# Nanobody mutations against a Hoylesella oralis glycosyltransferase-like protein

A surface that mixes hydrophobic side chains with acidic and basic ones poses a chemical problem: a binder must cover the oily parts without stranding the nearby charges away from water. The site on this glycosyltransferase 2-like domain-containing protein from Hoylesella oralis was such a surface, and the binder was a nanobody. All structures and changes in binding described here were computed, not measured.

Target sequence: MENELGTKVSVIIPVYNSEDTIGQCIESVATQTFGDIEIIVVDDGSNDRSSAVCDKMSEGDKRIIVVHQPNLGRSKARENGVKMARGEWITFVDSDDTLPPIYVRISKLIARIGR

Starting nanobody: QVQLQESGGGLVQPGGSLRLSCAASGSISRILITGWYRQTPGNQRELVATITENGIPYYADSLKGRFTISRENAENTVYLQMNSLKPEDTAIYYCKYVMAGRGLGYDHYWGQGTQVTVSS

Folding the sequences together gives this model.
């Protein structure tokens, strides 16, 4: 079952020390066939090049925002990403995943309001 | 359009303090993240500090607790209090605003930069 047209989705990507994978991860989200998305990258206090990679990619795509936080762990990073979310629905993506093009269109989504 | 006005830079002696400010004016939408970056000659801009609309601050590890970012919502202004300044803090400091854009977009705005010089 594909997600409905007009649905707006917040894709939340917690990031910690993922300099080798985060760029491909974000790119795979940005090129999804379902394009009515925002990409909320939560940098959980990385101390490698992850922060710089994320910032650079946000300059290239207006749907990307980067939230920097102290290293508080994945659960807190997800929570802080949800607080920034503006979509009707939420999905989480791991920073070391590369998604197939239709992932968001067919994925299970979490309603932002009422979770 | 959005205009950013930075102030507070200048020349100080080591151990001194400066307070940078950056006020946003014009067609202000919801301000999601504000922050400060700095740049030395021959290097890329580096993150100094950010603060989200929910008050979550972040500081680069190199600051060792010497700087404090704060936000004045009523004036759409972000501040960077810089204490115990060292010659290595000499740089051009840029403020950055990330605002809600059209649809699910984000608009990024940069200040023109303000020079901070800490005499060696």
């Amino acid at each position: 079952m594909e997600n409905e047209l007009g649905t707006k989705v917040s894709v939340i990507i917690p990031v910690y020390n993922s300099e080798d994978t985060i760029g491909q991860c974000i790119e795979s989200v940005a090129t999804q066939t379902f394009g009515d998305i925002e990409i909320i990258v939560v940098d959980d206090g990385s101390n490698d090049r992850s922060s710089a990679v994320c910032d650079k990619m946000s300059e290239g795509d207006k749907r990307i925002i980067v939230v920097h936080q102290p290293n508080l762990g994945r659960s807190k990073a997800r929570e802080n990403g949800v607080k920034m979310a503006r979509g009707e629905w939420i999905t989480f993506v791991d920073s070391d995943d590369t998604l197939p093009p239709i992932y968001v269109r067919i994925s299970k989504l979490i309603a932002r309001i009422g979770r | 359009q959005v205009q950013l006005q930075e102030s507070g830079g200048g020349l100080v002696q080591p151990g001194g303090s400066l307070r940078l400010s950056c006020a946003a004016s014009g067609s202000i939408s919801r301000i999601l993240i504000t922050g400060w970056y700095r740049q030395t000659p021959g290097n890329q801009r580096e993150l100094v500090a950010t603060i989200t609309e929910n008050g979550i601050p972040y500081y680069a590890d190199s600051l060792k607790g010497r700087f404090t970012i704060s936000r004045e919502n009523a004036e759409n202004t972000v501040y960077l209090q810089m204490n115990s300044l060292k010659p290595e803090d000499t740089a051009i400091y840029y403020c950055k605003y990330v605002m809600a854009g059209r649809g699910l977009g984000y608009d990024h705005y940069w200040g023109q930069g303000t020079q901070v010089t800490v005499s060696s």

Numbering runs sequentially along each chain and follows no antibody scheme. In the starting model, the nanobody's CDR1 lay against target Ile65, Val67 and Met84, its CDR2 against His68 to Pro70, and its CDR3 along Lys62 to Ile65 and Arg86. Each round mutated the template, meaning the best design so far. Mutations always refer to the nanobody.

Round 1. Variant T50A/K96Q/H108M was predicted to be a severely compromised binder. In the template, CDR3 His108 rested on target Ser58, Lys96 grazed that serine, and CDR2 Thr50 grazed target His68. The variant could not be placed reliably, so the cost of these less polar side chains could not be traced to particular contacts.

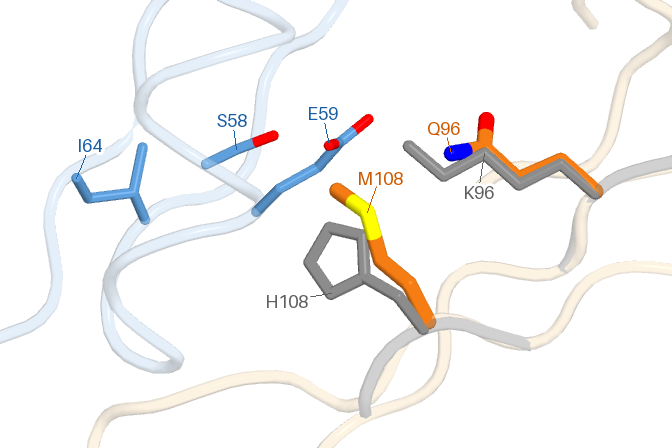
H108M and K96Q overlaid on the template's pose near target Ser58, Glu59 and Ile64, with old side chains gray, new ones orange and target residues blue. Each close-up shows one of several predicted models, with close polar atoms joined by dashes; the text follows the consensus of the predictions, so the two can differ.

Round 2. The K96D/V98T/L104G/D107N variant engaged the target far less strongly than the template in the model. These CDR3 mutations removed the Leu104 side chain from target Lys8, Ile37, Glu38 and Arg86, put a hydroxyl beside target Ile65, and neutralized the salt-bridge partner of target Lys62. Any of these could have hurt, and no dependable pose emerged.

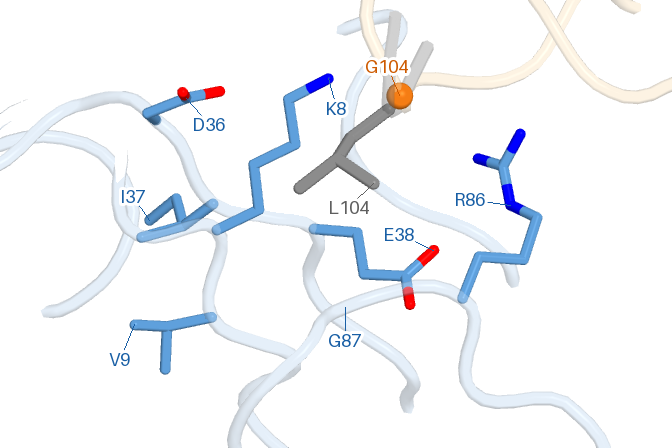
L104G overlaid on the template's pose near target Lys8, Ile37, Glu38 and Arg86.

Round 3. Compared with the template, the binder carrying I56L/L104R/Y106S showed a large predicted loss of affinity. Arg104 formed a salt bridge with target Asp36 but lacked the leucine's hold on Arg86. Ser106 kept the backbone hydrogen bond to target Lys62 while losing the tyrosine's bond to Glu38 and much of its packing. New polar contacts, and Leu56 settling on target Asn80, apparently could not replace that buried surface.

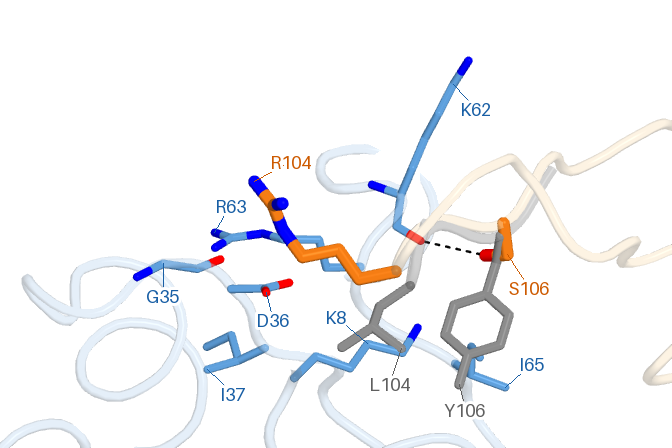
L104R and Y106S with target Lys8, Asp36, Lys62 and Ile65.

Round 4. For A100G, computed binding was weaker than the template's. CDR3 Ala100 had only brushed target Arg86, yet with glycine there, nearby Leu104 lost its packing on target Ile37 and Glu38 and its backbone bond to Arg86. Glycine's flexibility may have loosened the loop.

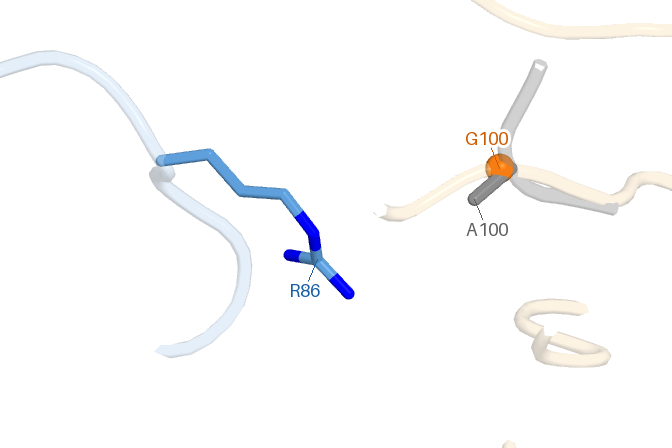
A100G beside target Arg86.

Round 5. Variant Y106W behaved as a much poorer binder in the prediction. Tyr106 had hydrogen-bonded to target Glu38 and packed on Arg63, Ile64, Ile65 and Arg86. The tryptophan variant had no trustworthy pose, so perhaps this template could not accommodate the larger ring.

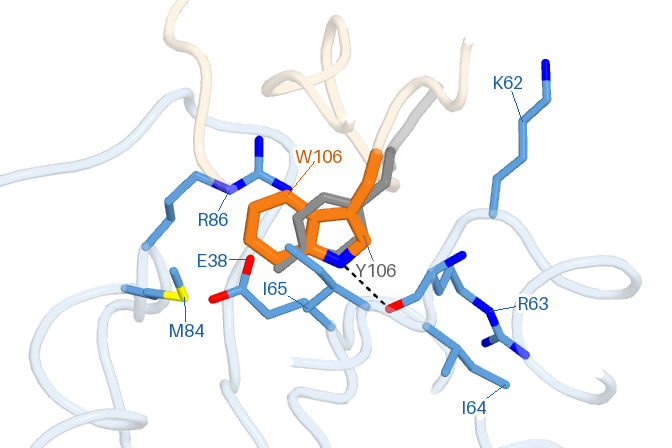
Y106W among target Glu38, Arg63, Ile65 and Arg86.

Round 6. The G105Y variant was predicted to engage the target about as strongly as the template. The new CDR3 ring packed on target Lys62 and Arg63, and the backbone bond to Arg86 survived. The extra contact brought no clear benefit, and the starting design remained the template.

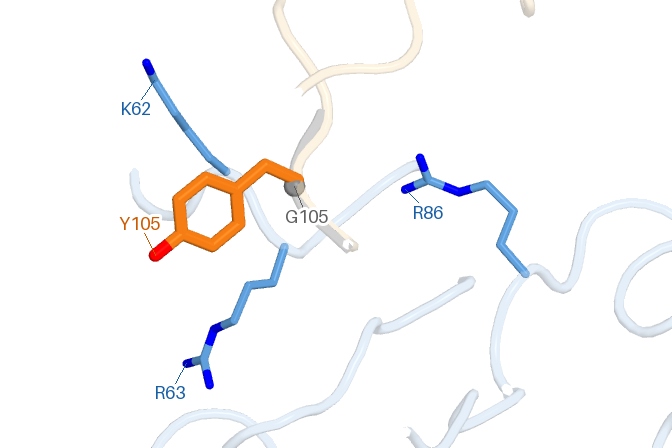
G105Y with target Lys62, Arg63 and Arg86.

Round 7. The binder carrying I33V/P57I/Y106W/H108R showed a predicted gain in affinity and became the template. Where His108 had simply rested on target Ser58, the longer arginine hydrogen-bonded to the backbone of Ser58 and Ile64 and packed on Glu59. Nanobody Lys96 gained a salt bridge to Glu59. Trp106 packed on target Ile65 and Arg86, while Val33 loosened its contact with Ile65 and Ile57 remained peripheral. Since Y106W alone had fared badly, its effect evidently depended on its companions, though none could be credited individually.

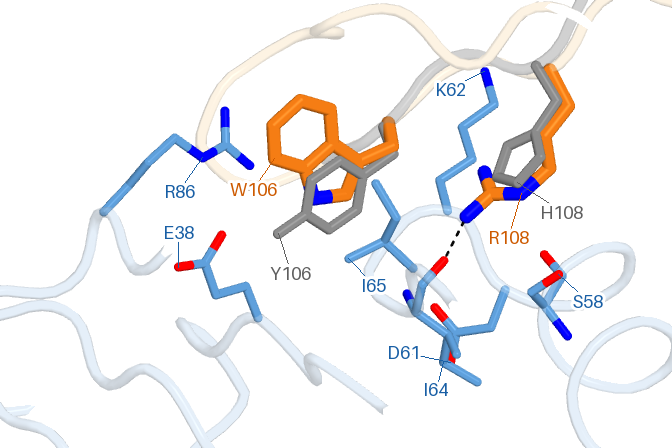
Y106W and H108R with target Ser58, Ile64, Ile65 and Arg86.

Round 8. With L32M, modelled binding was stronger than the template's, and the mutation was carried forward. CDR1 Leu32 had packed on target Ile65, whereas methionine packed on Met84, which nanobody Thr52 ceased to press against. The flexible, unbranched side chain probably fitted this hydrophobic spot better.

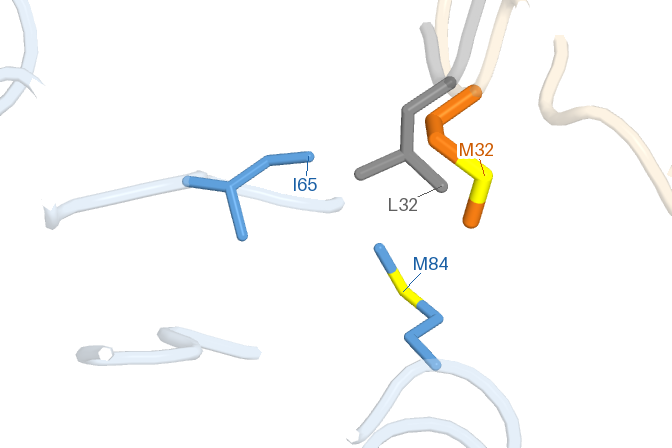
L32M with target Ile65 and Met84.

Round 9. Variant T52S/I57L/W106F/D107G was predicted to be a badly compromised binder. Trp106, which in this template also hydrogen-bonded to target Glu38, became a ring with no donor, and glycine removed the salt bridge to target Lys62. The two CDR2 positions had made only light contact. Without a reliable pose, the CDR3 losses were just a plausible explanation.

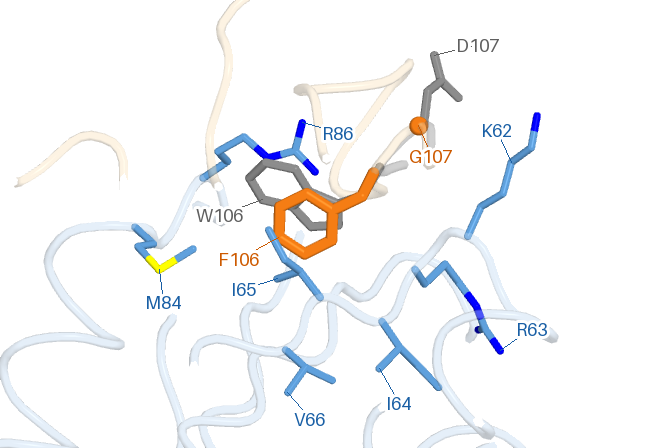
W106F and D107G overlaid on the template's pose near target Lys62, Arg63, Ile65 and Arg86.

Round 10. The W106E variant was computed to engage the target far less strongly than the template. Glutamate formed a salt bridge with target Arg86, but gave up the ring's packing and put negative charge beside target Glu38. Repulsion and lost burial likely outweighed the new ion pair.

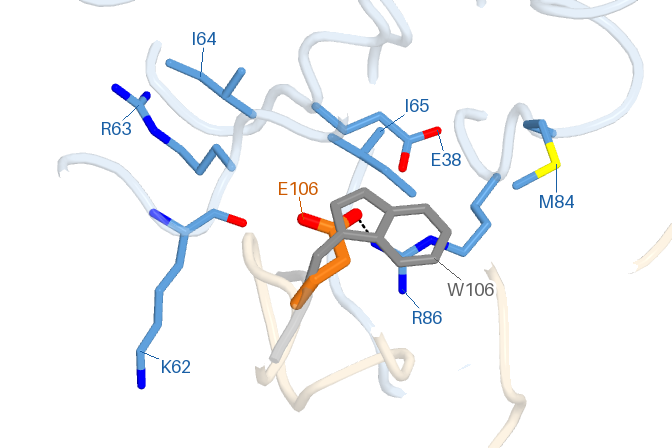
W106E with target Glu38, Lys62 and Arg86.

Round 11. The binder carrying Y58N/G105S/R108L showed a steep predicted loss of affinity. Leucine could not supply Arg108's hydrogen bonds to the target backbone, and asparagine lacked the CDR2 ring that had covered target His68 and Gln69. No convincing pose was found to separate these effects from that of Ser105.

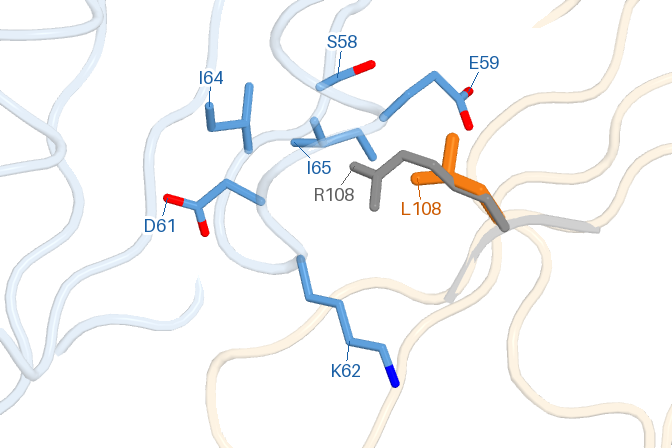
R108L overlaid on the template's pose near target Ser58, Glu59 and Ile64.

Round 12. For I56V, predicted binding was on par with the template's, and the mutation was not kept. The shorter CDR2 side chain still packed on target Gln69 but no longer on Asn80, suggesting that this edge contact mattered little. Nanobody Trp106 also traded its bond to target Glu38 for one to the Arg63 backbone.

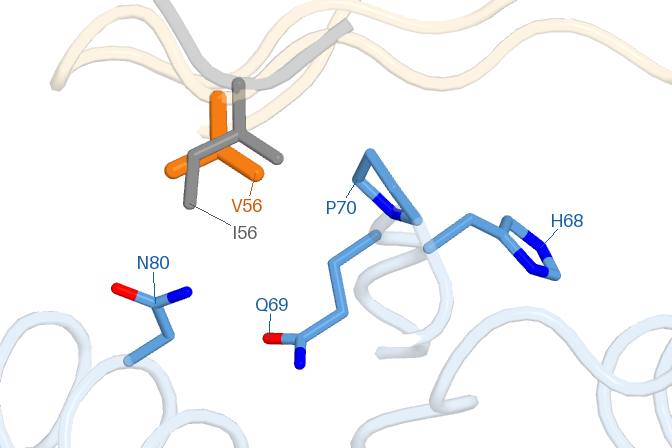
I56V with target Gln69 and Asn80.

Round 13. Variant V33A/I57V/G101T/G105S behaved as a far weaker binder in the model. Ala33 lost touch with the target strand around Ile65, while Val57 still skimmed target Pro70. Thr101 and Ser105 made backbone bonds to target Arg86, but Gly103 lost its own, and Trp106 lost its bond to Glu38. Replacing glycines may have distorted CDR3, although the smaller CDR1 side chain could also have contributed.

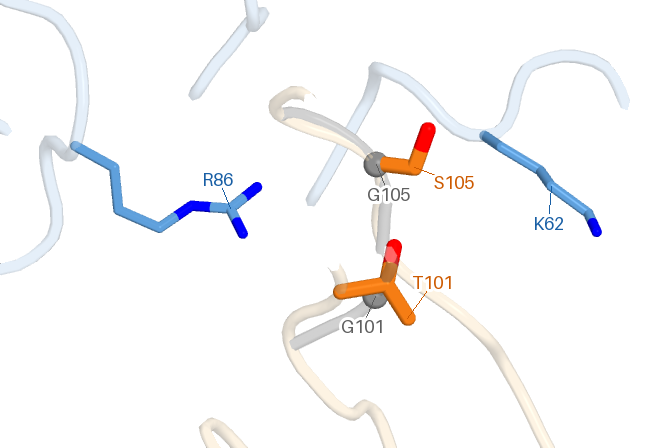
G101T and G105S with target Lys62 and Arg86.

Round 14. The G101W variant was predicted to engage the target much less strongly than the template. Gly101 had grazed target Arg86, whereas tryptophan packed on Lys62. Meanwhile, nanobody Trp106 lost its bond to target Glu38, and framework Tyr37 its packing on target Asp55. The loop may need glycine's small size or backbone freedom here.

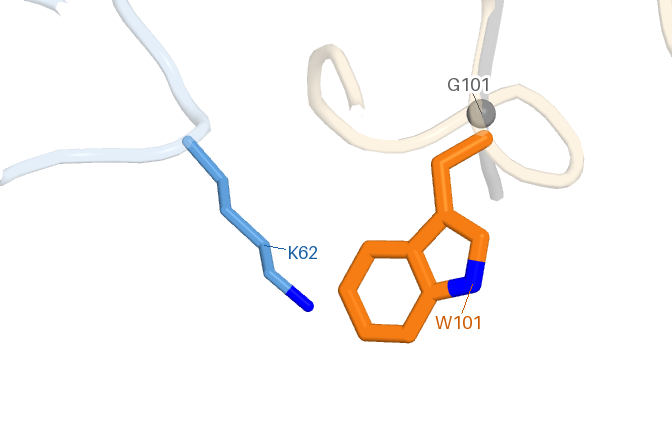
G101W beside target Lys62.

Round 15. The binder carrying T50R/A100V/G101S/L104Y showed a large computed loss of affinity. All four side chains grew, including the one at 104, where leucine had fitted among target Lys8, Ile37, Glu38 and Arg86. Crowding was possible, but the pose was too uncertain to show it.

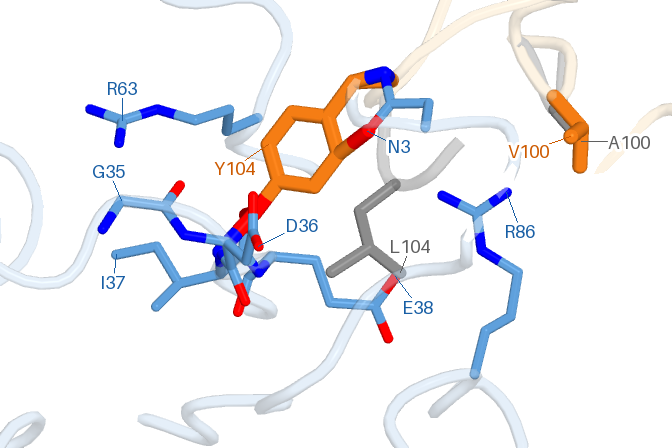
L104Y and A100V near target Ile37, Glu38 and Arg86.

Round 16. For T50E/Y58R/G105Y, predicted binding was far weaker than the template's, with no reliable pose. G105Y had been tolerated earlier, so suspicion fell on CDR2, where charged side chains replaced Thr50 and the Tyr58 ring beside target His68.

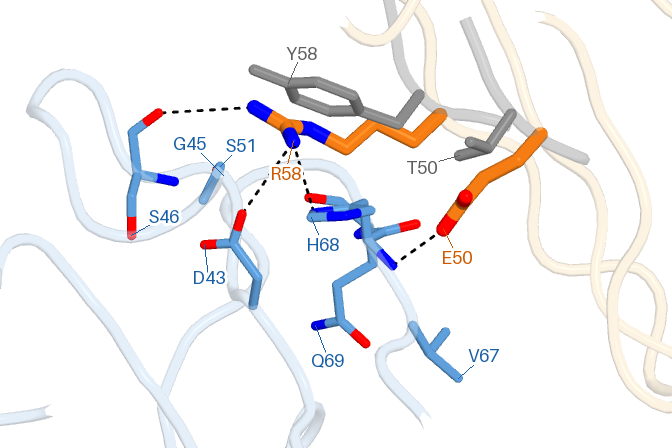
Y58R and T50E near target Val67, His68 and Gln69.

Round 17. Variant E53D/A100P/G105Y was predicted to be an improved binder and became the template. Tyr105 again packed on target Lys62 and Arg63. Arg108 gained a salt bridge with target Glu59, while Asp107 lost its bridge to Lys62. Asp53 made no lasting contact, and Pro100, like alanine, only brushed target Arg86. Proline may have stiffened the loop, the converse of round 4, but its effect was not isolated.

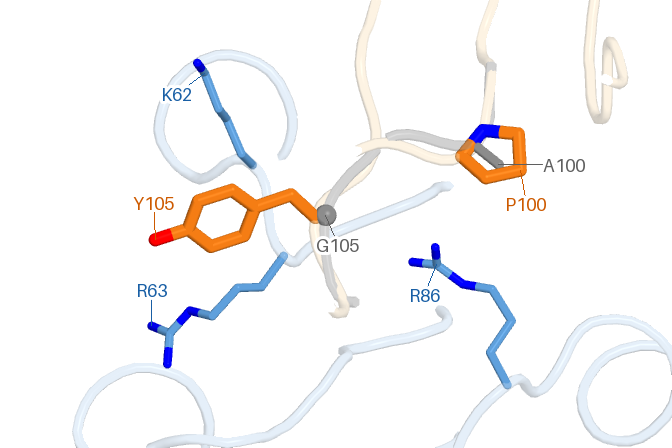
G105Y and A100P with target Lys62, Arg63 and Arg86.

Round 18. The Y58V/G101T/Y105F variant engaged the target far less strongly than the template in the prediction and could not be placed reliably. It removed the ring from target His68 and Gln69, replaced Gly101 again, and took the hydroxyl off the ring beside target Lys62 and Arg63. The first two changes echoed earlier losses, but blame could not be assigned.

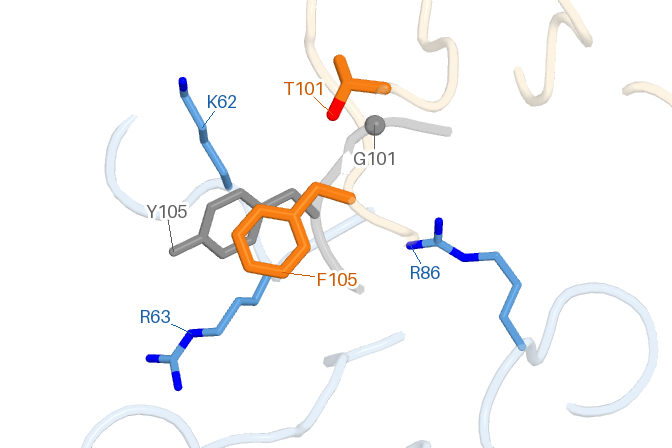
Y105F and G101T overlaid on the template's pose near target Lys62, Arg63 and Arg86.

The best design was that of round 17, carrying L32M/I33V/E53D/P57I/A100P/G105Y/Y106W/H108R. It was predicted to bind far better than the starting nanobody, with a confidently modelled interface.

Final nanobody: QVQLQESGGGLVQPGGSLRLSCAASGSISRIMVTGWYRQTPGNQRELVATITDNGIIYYADSLKGRFTISRENAENTVYLQMNSLKPEDTAIYYCKYVMPGRGLYWDRYWGQGTQVTVSS

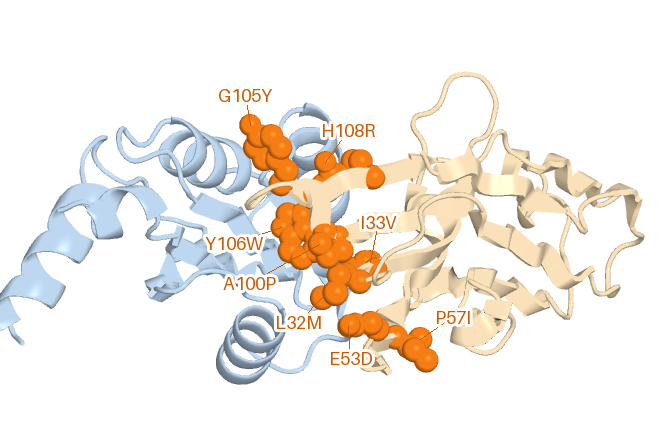
The final complex, with the target pale blue, the nanobody pale orange and the side chains that differ from the start as orange spheres.

Overall, the predictions favored an interface carried by CDR3. They favored leucine at 104 against target Lys8, Ile37 and Glu38, and backbone hydrogen bonds from positions 103 to 105 to target Arg86. Position 106 suited a large aromatic side chain with a hydrogen-bond donor, lying on target Ile65 and Arg86, though tryptophan worked only alongside other mutations. Nanobody Arg108 and Lys96 complemented target Glu59, and the loop did best with Gly101 and Pro100. Around this core, the favored arrangement put nanobody Met32 on target Met84, Val33 and Val98 on Ile65, Tyr58 on His68 and Gln69, and Tyr37 on Asp55.

The predictions argued against acid at 106, glycine at 100 and bulk at 101. Less certainly, because other mutations came with them, they also argued against replacing Leu104, Tyr58 or Thr50. A new salt bridge did not compensate when broad packing was lost along the way.